# A helical minibinder against a HicB family protein

A glutamate near the end of a target helix stands out at this site, its charged side chain lying between a leucine on the same helix and the edge of a neighboring strand. The target belongs to a HicB family toxin-antitoxin system from Actinomycetes, and the binder is a 78-residue miniprotein.

Target sequence: MSKTYTVSITRDGKWWMIAVPELDALTQARRIDDVATAAKELIALETGVSLADVEIEQHIELEPGGEDLAARVADIKAQRARLSEEEARVKASTEAFAKQLAGAHVPVRDIGSLLGVTFQRASQLVNN

Starting binder: GRHLSDKEFEELKNQIMSLYAQLIDALNRGASEAEKEKIRKKLAELKQKVFAGFDSEKERARAFVLLSQEALKLLDAQ

That glutamate, E46, meets the starting binder's Y20 in helix 1 and K47 in helix 2. Binder helix 3 runs along the target strand at L26 to Q28 and also touches the target helix at E41 and L45.

All structures and binding outcomes here are computed, and none is measured. Each mutant is made from the best design so far, the incumbent, and compared with it.

## The target helix and the loop beyond it

What does D76R do in binder helix 3? Predicted binding is greatly improved. The aspartate holds a negative charge close to target E41, whereas arginine forms a salt bridge with it, and binder L75 also comes to rest against E41. Relief of repulsion is a likely cause, though this mutant alone cannot separate that from the new bridge. D76R is carried forward.

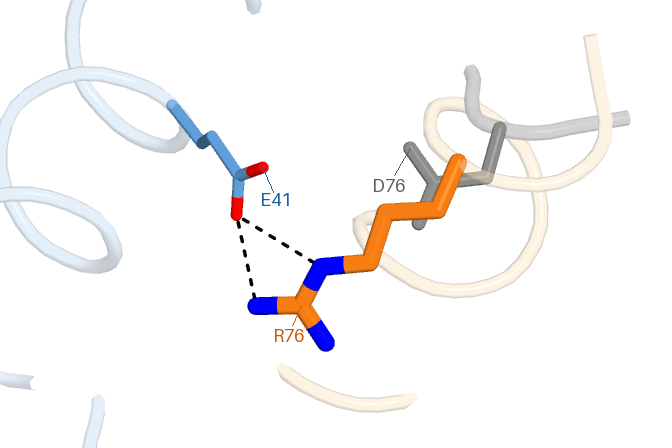
D76R beside target E41, with the old side chain in gray, the new one in orange and the target in blue. These views use one predicted model apiece and draw its polar contacts as dashes; the text follows the consensus of the predictions, so the two can differ.

How does L27H, in helix 1, compare? It is predicted to be neutral. Leucine touches target G48, while histidine hydrogen-bonds to the G48 backbone and to S50 and lies along the loop from G48 to S50. Other contacts come and go, with binder I24 leaving target L45, for example. A longer list of contacts need not mean a better design, and L27 stays.

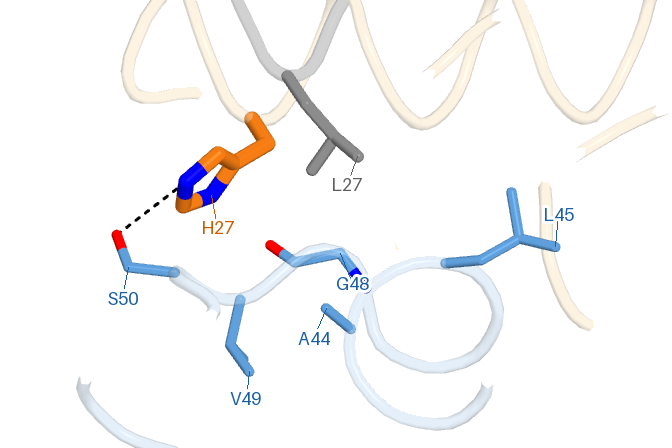
L27H with target A44, L45, G48, V49 and S50.

## The strand edge and the adjoining helix face

What follows from F64N in helix 3? The mutation is predicted to stabilize the complex. Phenylalanine only grazes target L26, but asparagine hydrogen-bonds to the backbone of D24 and L26 and fits against A25 and L26. A strand edge offers backbone groups that an amide can pair with and a phenyl ring cannot, which plausibly outweighs the loss of binder Q69's bond to the target Q28 backbone. F64N joins the incumbent.

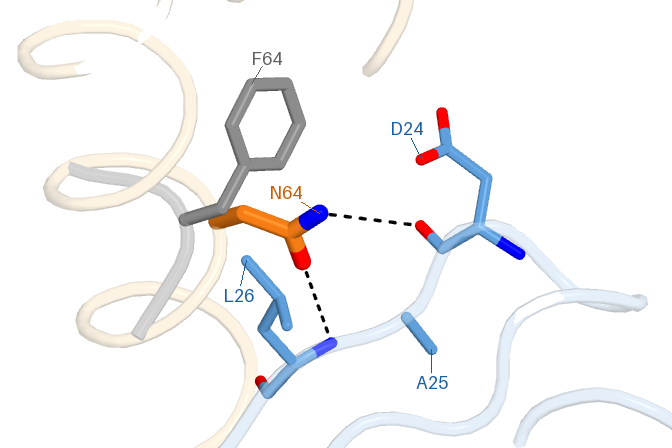
F64N beside target D24, A25 and L26.

What happens when A71G removes a methyl group from the same helix? This mutant is superior by the score. Both residues make only glancing contact with target L45, so the local contacts do not explain the result. Elsewhere, binder L23 shifts from target L45 to T47 and G48, and binder I24 leaves L45. Perhaps the smaller residue lets the helices settle differently, enough to offset glycine's usual cost in a helix. A71G is kept.

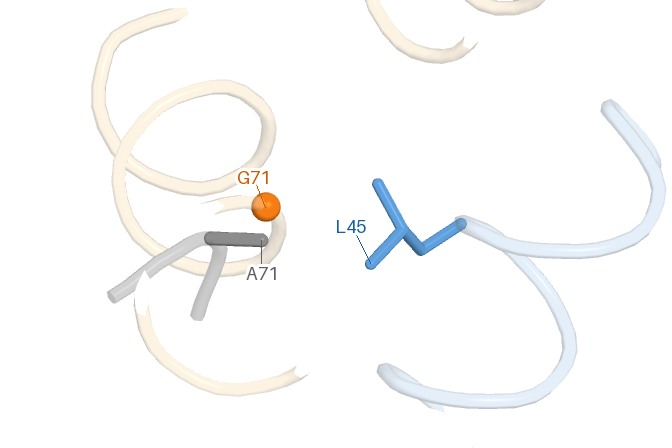
A71G opposite target L45.

How does Q48R, in helix 2, fare near target D24? Predicted binding is unchanged. Glutamine hydrogen-bonds to D24, whereas arginine finds no lasting partner despite its complementary charge. The glutamine's bond therefore seems to contribute little, and the incumbent stands.

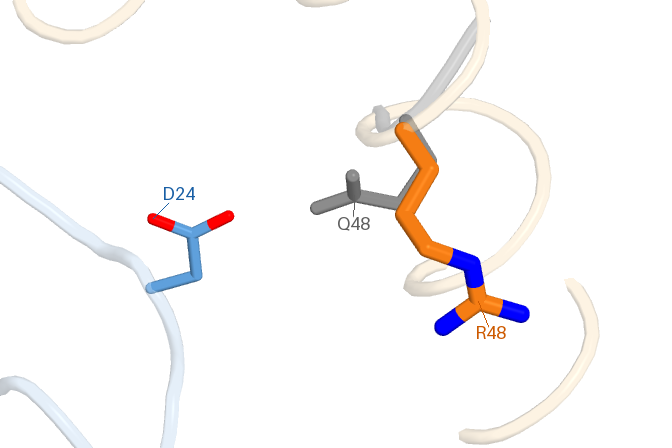
Q48R near target D24.

## The loop and the rim of the site

Does moving a side-chain branch matter, as L23I does in binder helix 1? The two designs are about level by the score. Isoleucine covers target T47 and G48 just as leucine does, with small packing changes elsewhere. This surface appears to accept either shape, and the binder keeps L23.

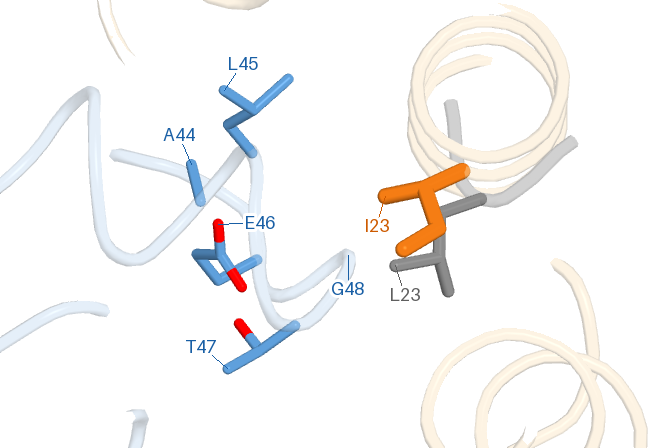
Binder L23I with target A44 through G48.

What if L27G removes a nearby side chain altogether? The predicted effect is neutral. In the current incumbent, leucine lies across target G48, V49 and S50, while glycine scarcely reaches G48. Covering this loop is apparently worth little, and the mutation is not adopted.

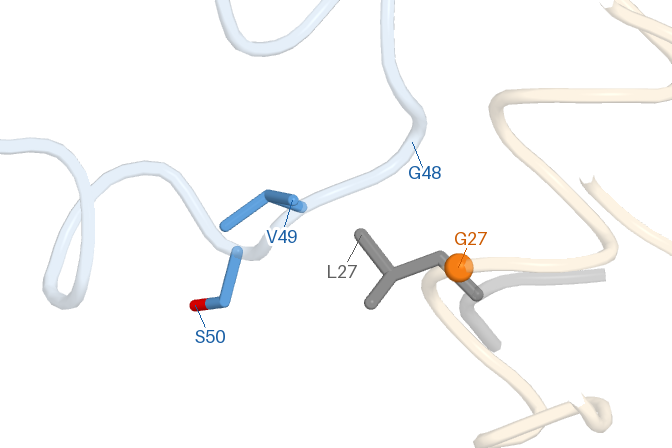
L27G beside target G48, V49 and S50.

And what of an amide there, L27N? It is expected to bind about as well as the incumbent. Asparagine keeps contact with target G48 and V49 and hydrogen-bonds to S50. As with histidine, the new bond may merely replace one made with water. L27 remains.

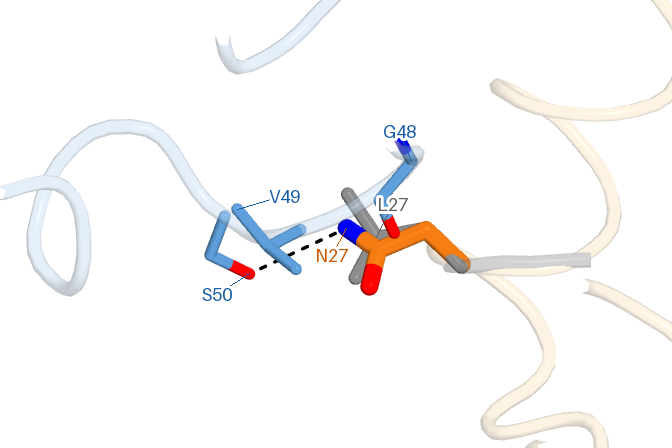
L27N with target G48, V49 and S50.

What does R76Y do in helix 3? It leaves predicted binding unchanged. The salt bridge with target E41 gives way to a hydrogen bond and packing from the tyrosine. An uncharged residue serves equally well, suggesting that the earlier gain comes mostly from removing the aspartate. R76 is retained.

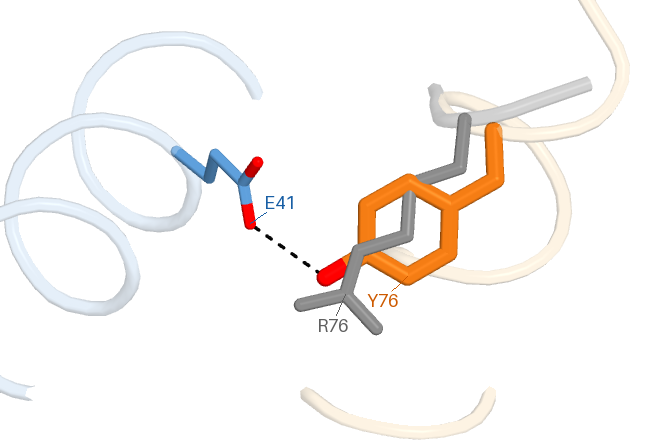
R76Y beside target E41.

How does K58R, toward the other end of helix 3, perform? It is predicted to be neutral. Lysine has no persistent target contact, whereas arginine reaches target D12 and forms a salt bridge. A peripheral ion pair may gain only about what it costs in lost hydration and mobility. The incumbent keeps K58.

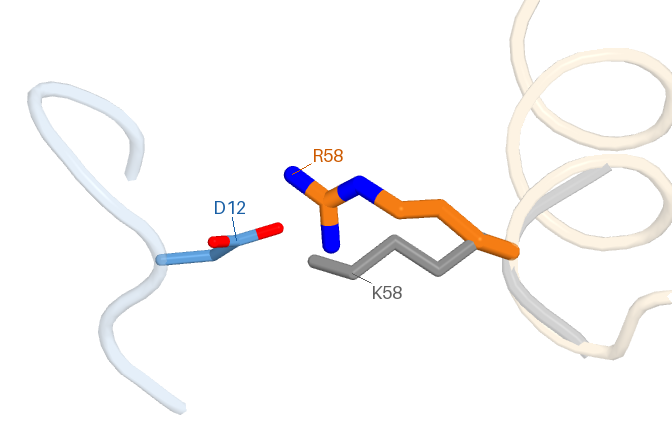
K58R with target D12.

## Between the strand and the helix

What is the effect of K47Y in helix 2? It is predicted to destabilize the complex severely. Lysine forms a salt bridge with target E46 and hydrogen-bonds to the backbone of target L23 and D24. Tyrosine only brushes E46, and binder L43, Q48 and F51 lose contacts too, despite some gains along helix 3. Lysine's flexible chain and charged tip probably satisfy several oxygen atoms at once, as a rigid phenol cannot. K47 stays.

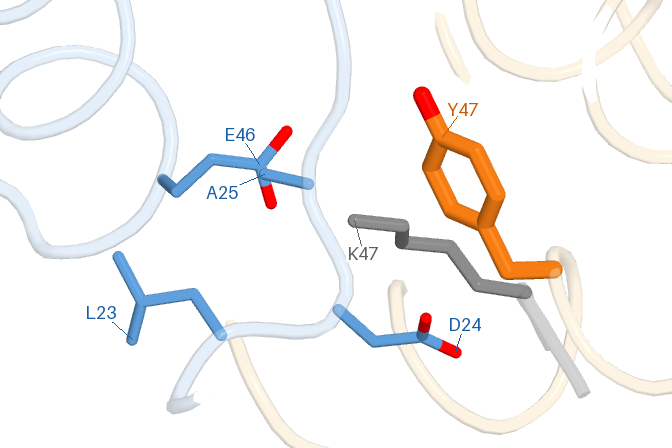
K47Y among target L23, D24, A25 and E46.

What about Q48K, one position along? This mutant roughly ties with the incumbent by the score and is set aside. Like arginine, lysine gives up the hydrogen bond to target D24 and makes no stable contact in its place. Being near an acidic residue does not guarantee a salt bridge.

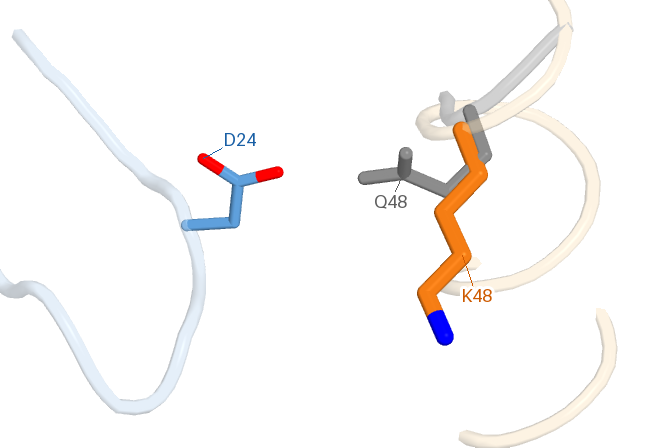
Q48K near target D24.

How does the design respond to G71Q in helix 3? The mutant is expected to be a far weaker binder. Glycine sits just within reach of target L45, but with glutamine the binder cannot be placed reliably, so no new contacts can be described. Given that glycine also outperforms alanine, lack of room is a reasonable inference. G71 is retained.

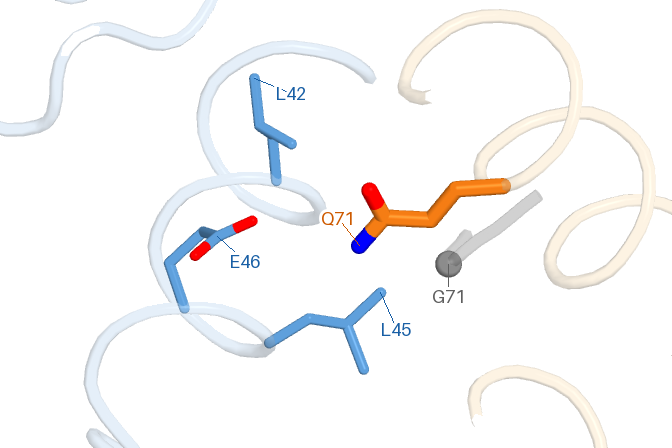
G71Q with target L42, L45 and E46.

What comes of S68N, one helical turn away? Predicted binding is sharply reduced. Asparagine preserves serine's hydrogen bond to the target L26 backbone and adds contact with L42. However, binder K47 loses its bonds to the backbone of target L23 and D24, and binder L43 leaves target E46. The extra bulk may wedge the surfaces apart, disturbing helix 2 even though the local bond survives. S68 stays.

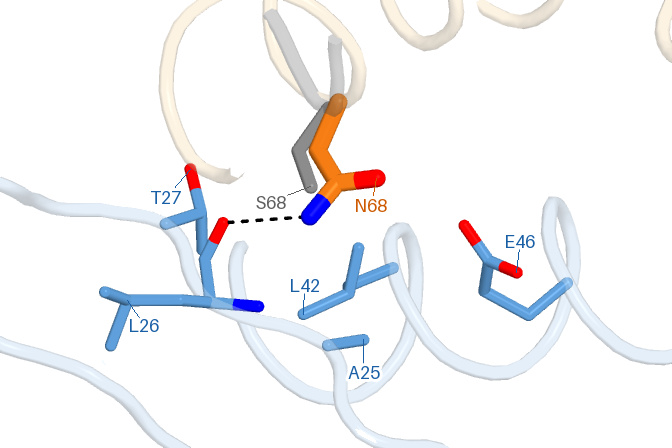
S68N among target A25, L26, T27, L42 and E46.

## Along the outer side of the target helix

What does shortening a helix 2 side chain with R40T do? It is predicted to be neutral. Arginine rests on target T47 and hydrogen-bonds to its backbone, while threonine keeps only the packing. Binder K47 also loses its bond to the target L23 backbone, so neither bond seems essential. The incumbent is unaltered.

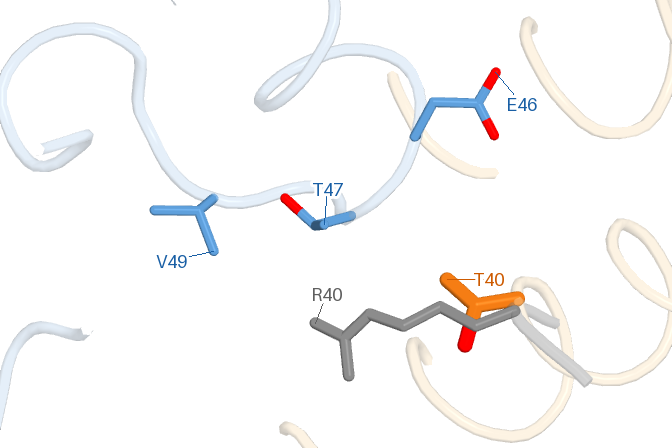
R40T with target E46, T47 and V49.

How does the small, polar substitution L23S fare in binder helix 1? Predicted binding stays about the same. Leucine's packing against target T47 and G48 is exchanged for serine's hydrogen bonds to the backbone of L45 and G48, while binder L27 shifts from target V49 and S50 toward A44. Free carbonyls at the helix end may make this an even trade. The binder keeps L23.

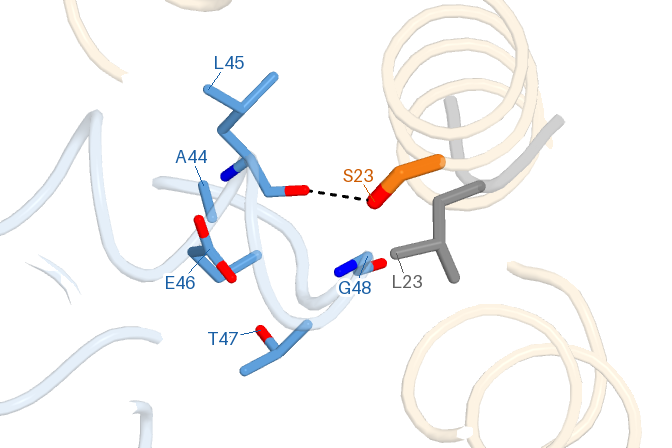
Binder L23S with target A44 through G48.

What happens when R76A cuts the arginine back to a methyl group? The mutant is neither superior nor inferior by the score. The salt bridge to target E41 disappears, and alanine makes no sustained contact. With arginine, tyrosine and alanine all comparable, the need here appears to be simply the absence of a negative charge. R76 remains.

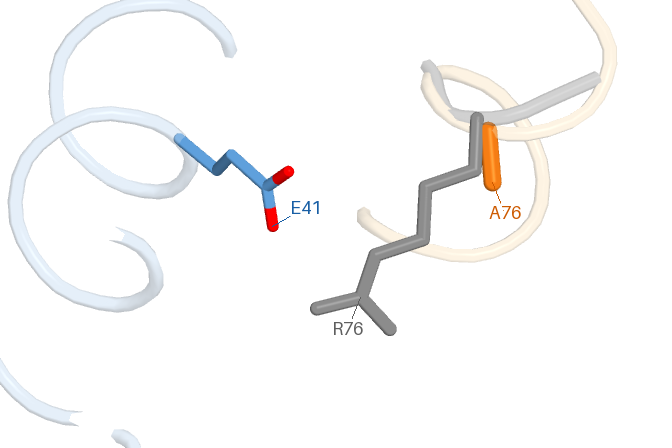
R76A beside target E41.

## The whole interface

The best design overall is F64N/A71G/D76R, which has a confidently modelled interface and is expected to be a much stronger binder than the starting design.

Final sequence: GRHLSDKEFEELKNQIMSLYAQLIDALNRGASEAEKEKIRKKLAELKQKVFAGFDSEKERARANVLLSQEGLKLLRAQ

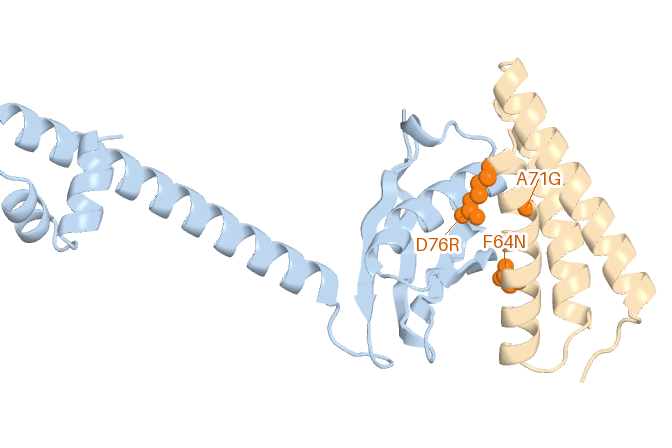
The final complex, with the target in pale blue, the binder in pale orange and the side chains that differ from the start as orange spheres.

The predictions favor a binder that fits closely between the target's strand edge and helix. Binder position 47 is well served by a lysine that links target E46 to the backbone around D24. Along the strand, the favored residues are compact hydrogen-bonding ones, asparagine at binder position 64 and serine at 68, with glycine at 71 opposite target L45. Binder Y20, V65, L72 and L75 supply the surrounding packing, although no mutant tests them directly.

The rim is more permissive. Binder positions 23, 27, 40, 48 and 58 tolerate every substitution tried, and extra polar contacts there bring no predicted gain. The predictions favor avoiding an acidic residue at 76 beside target E41, an aromatic ring in place of K47 or N64, and added bulk at 68 or 71.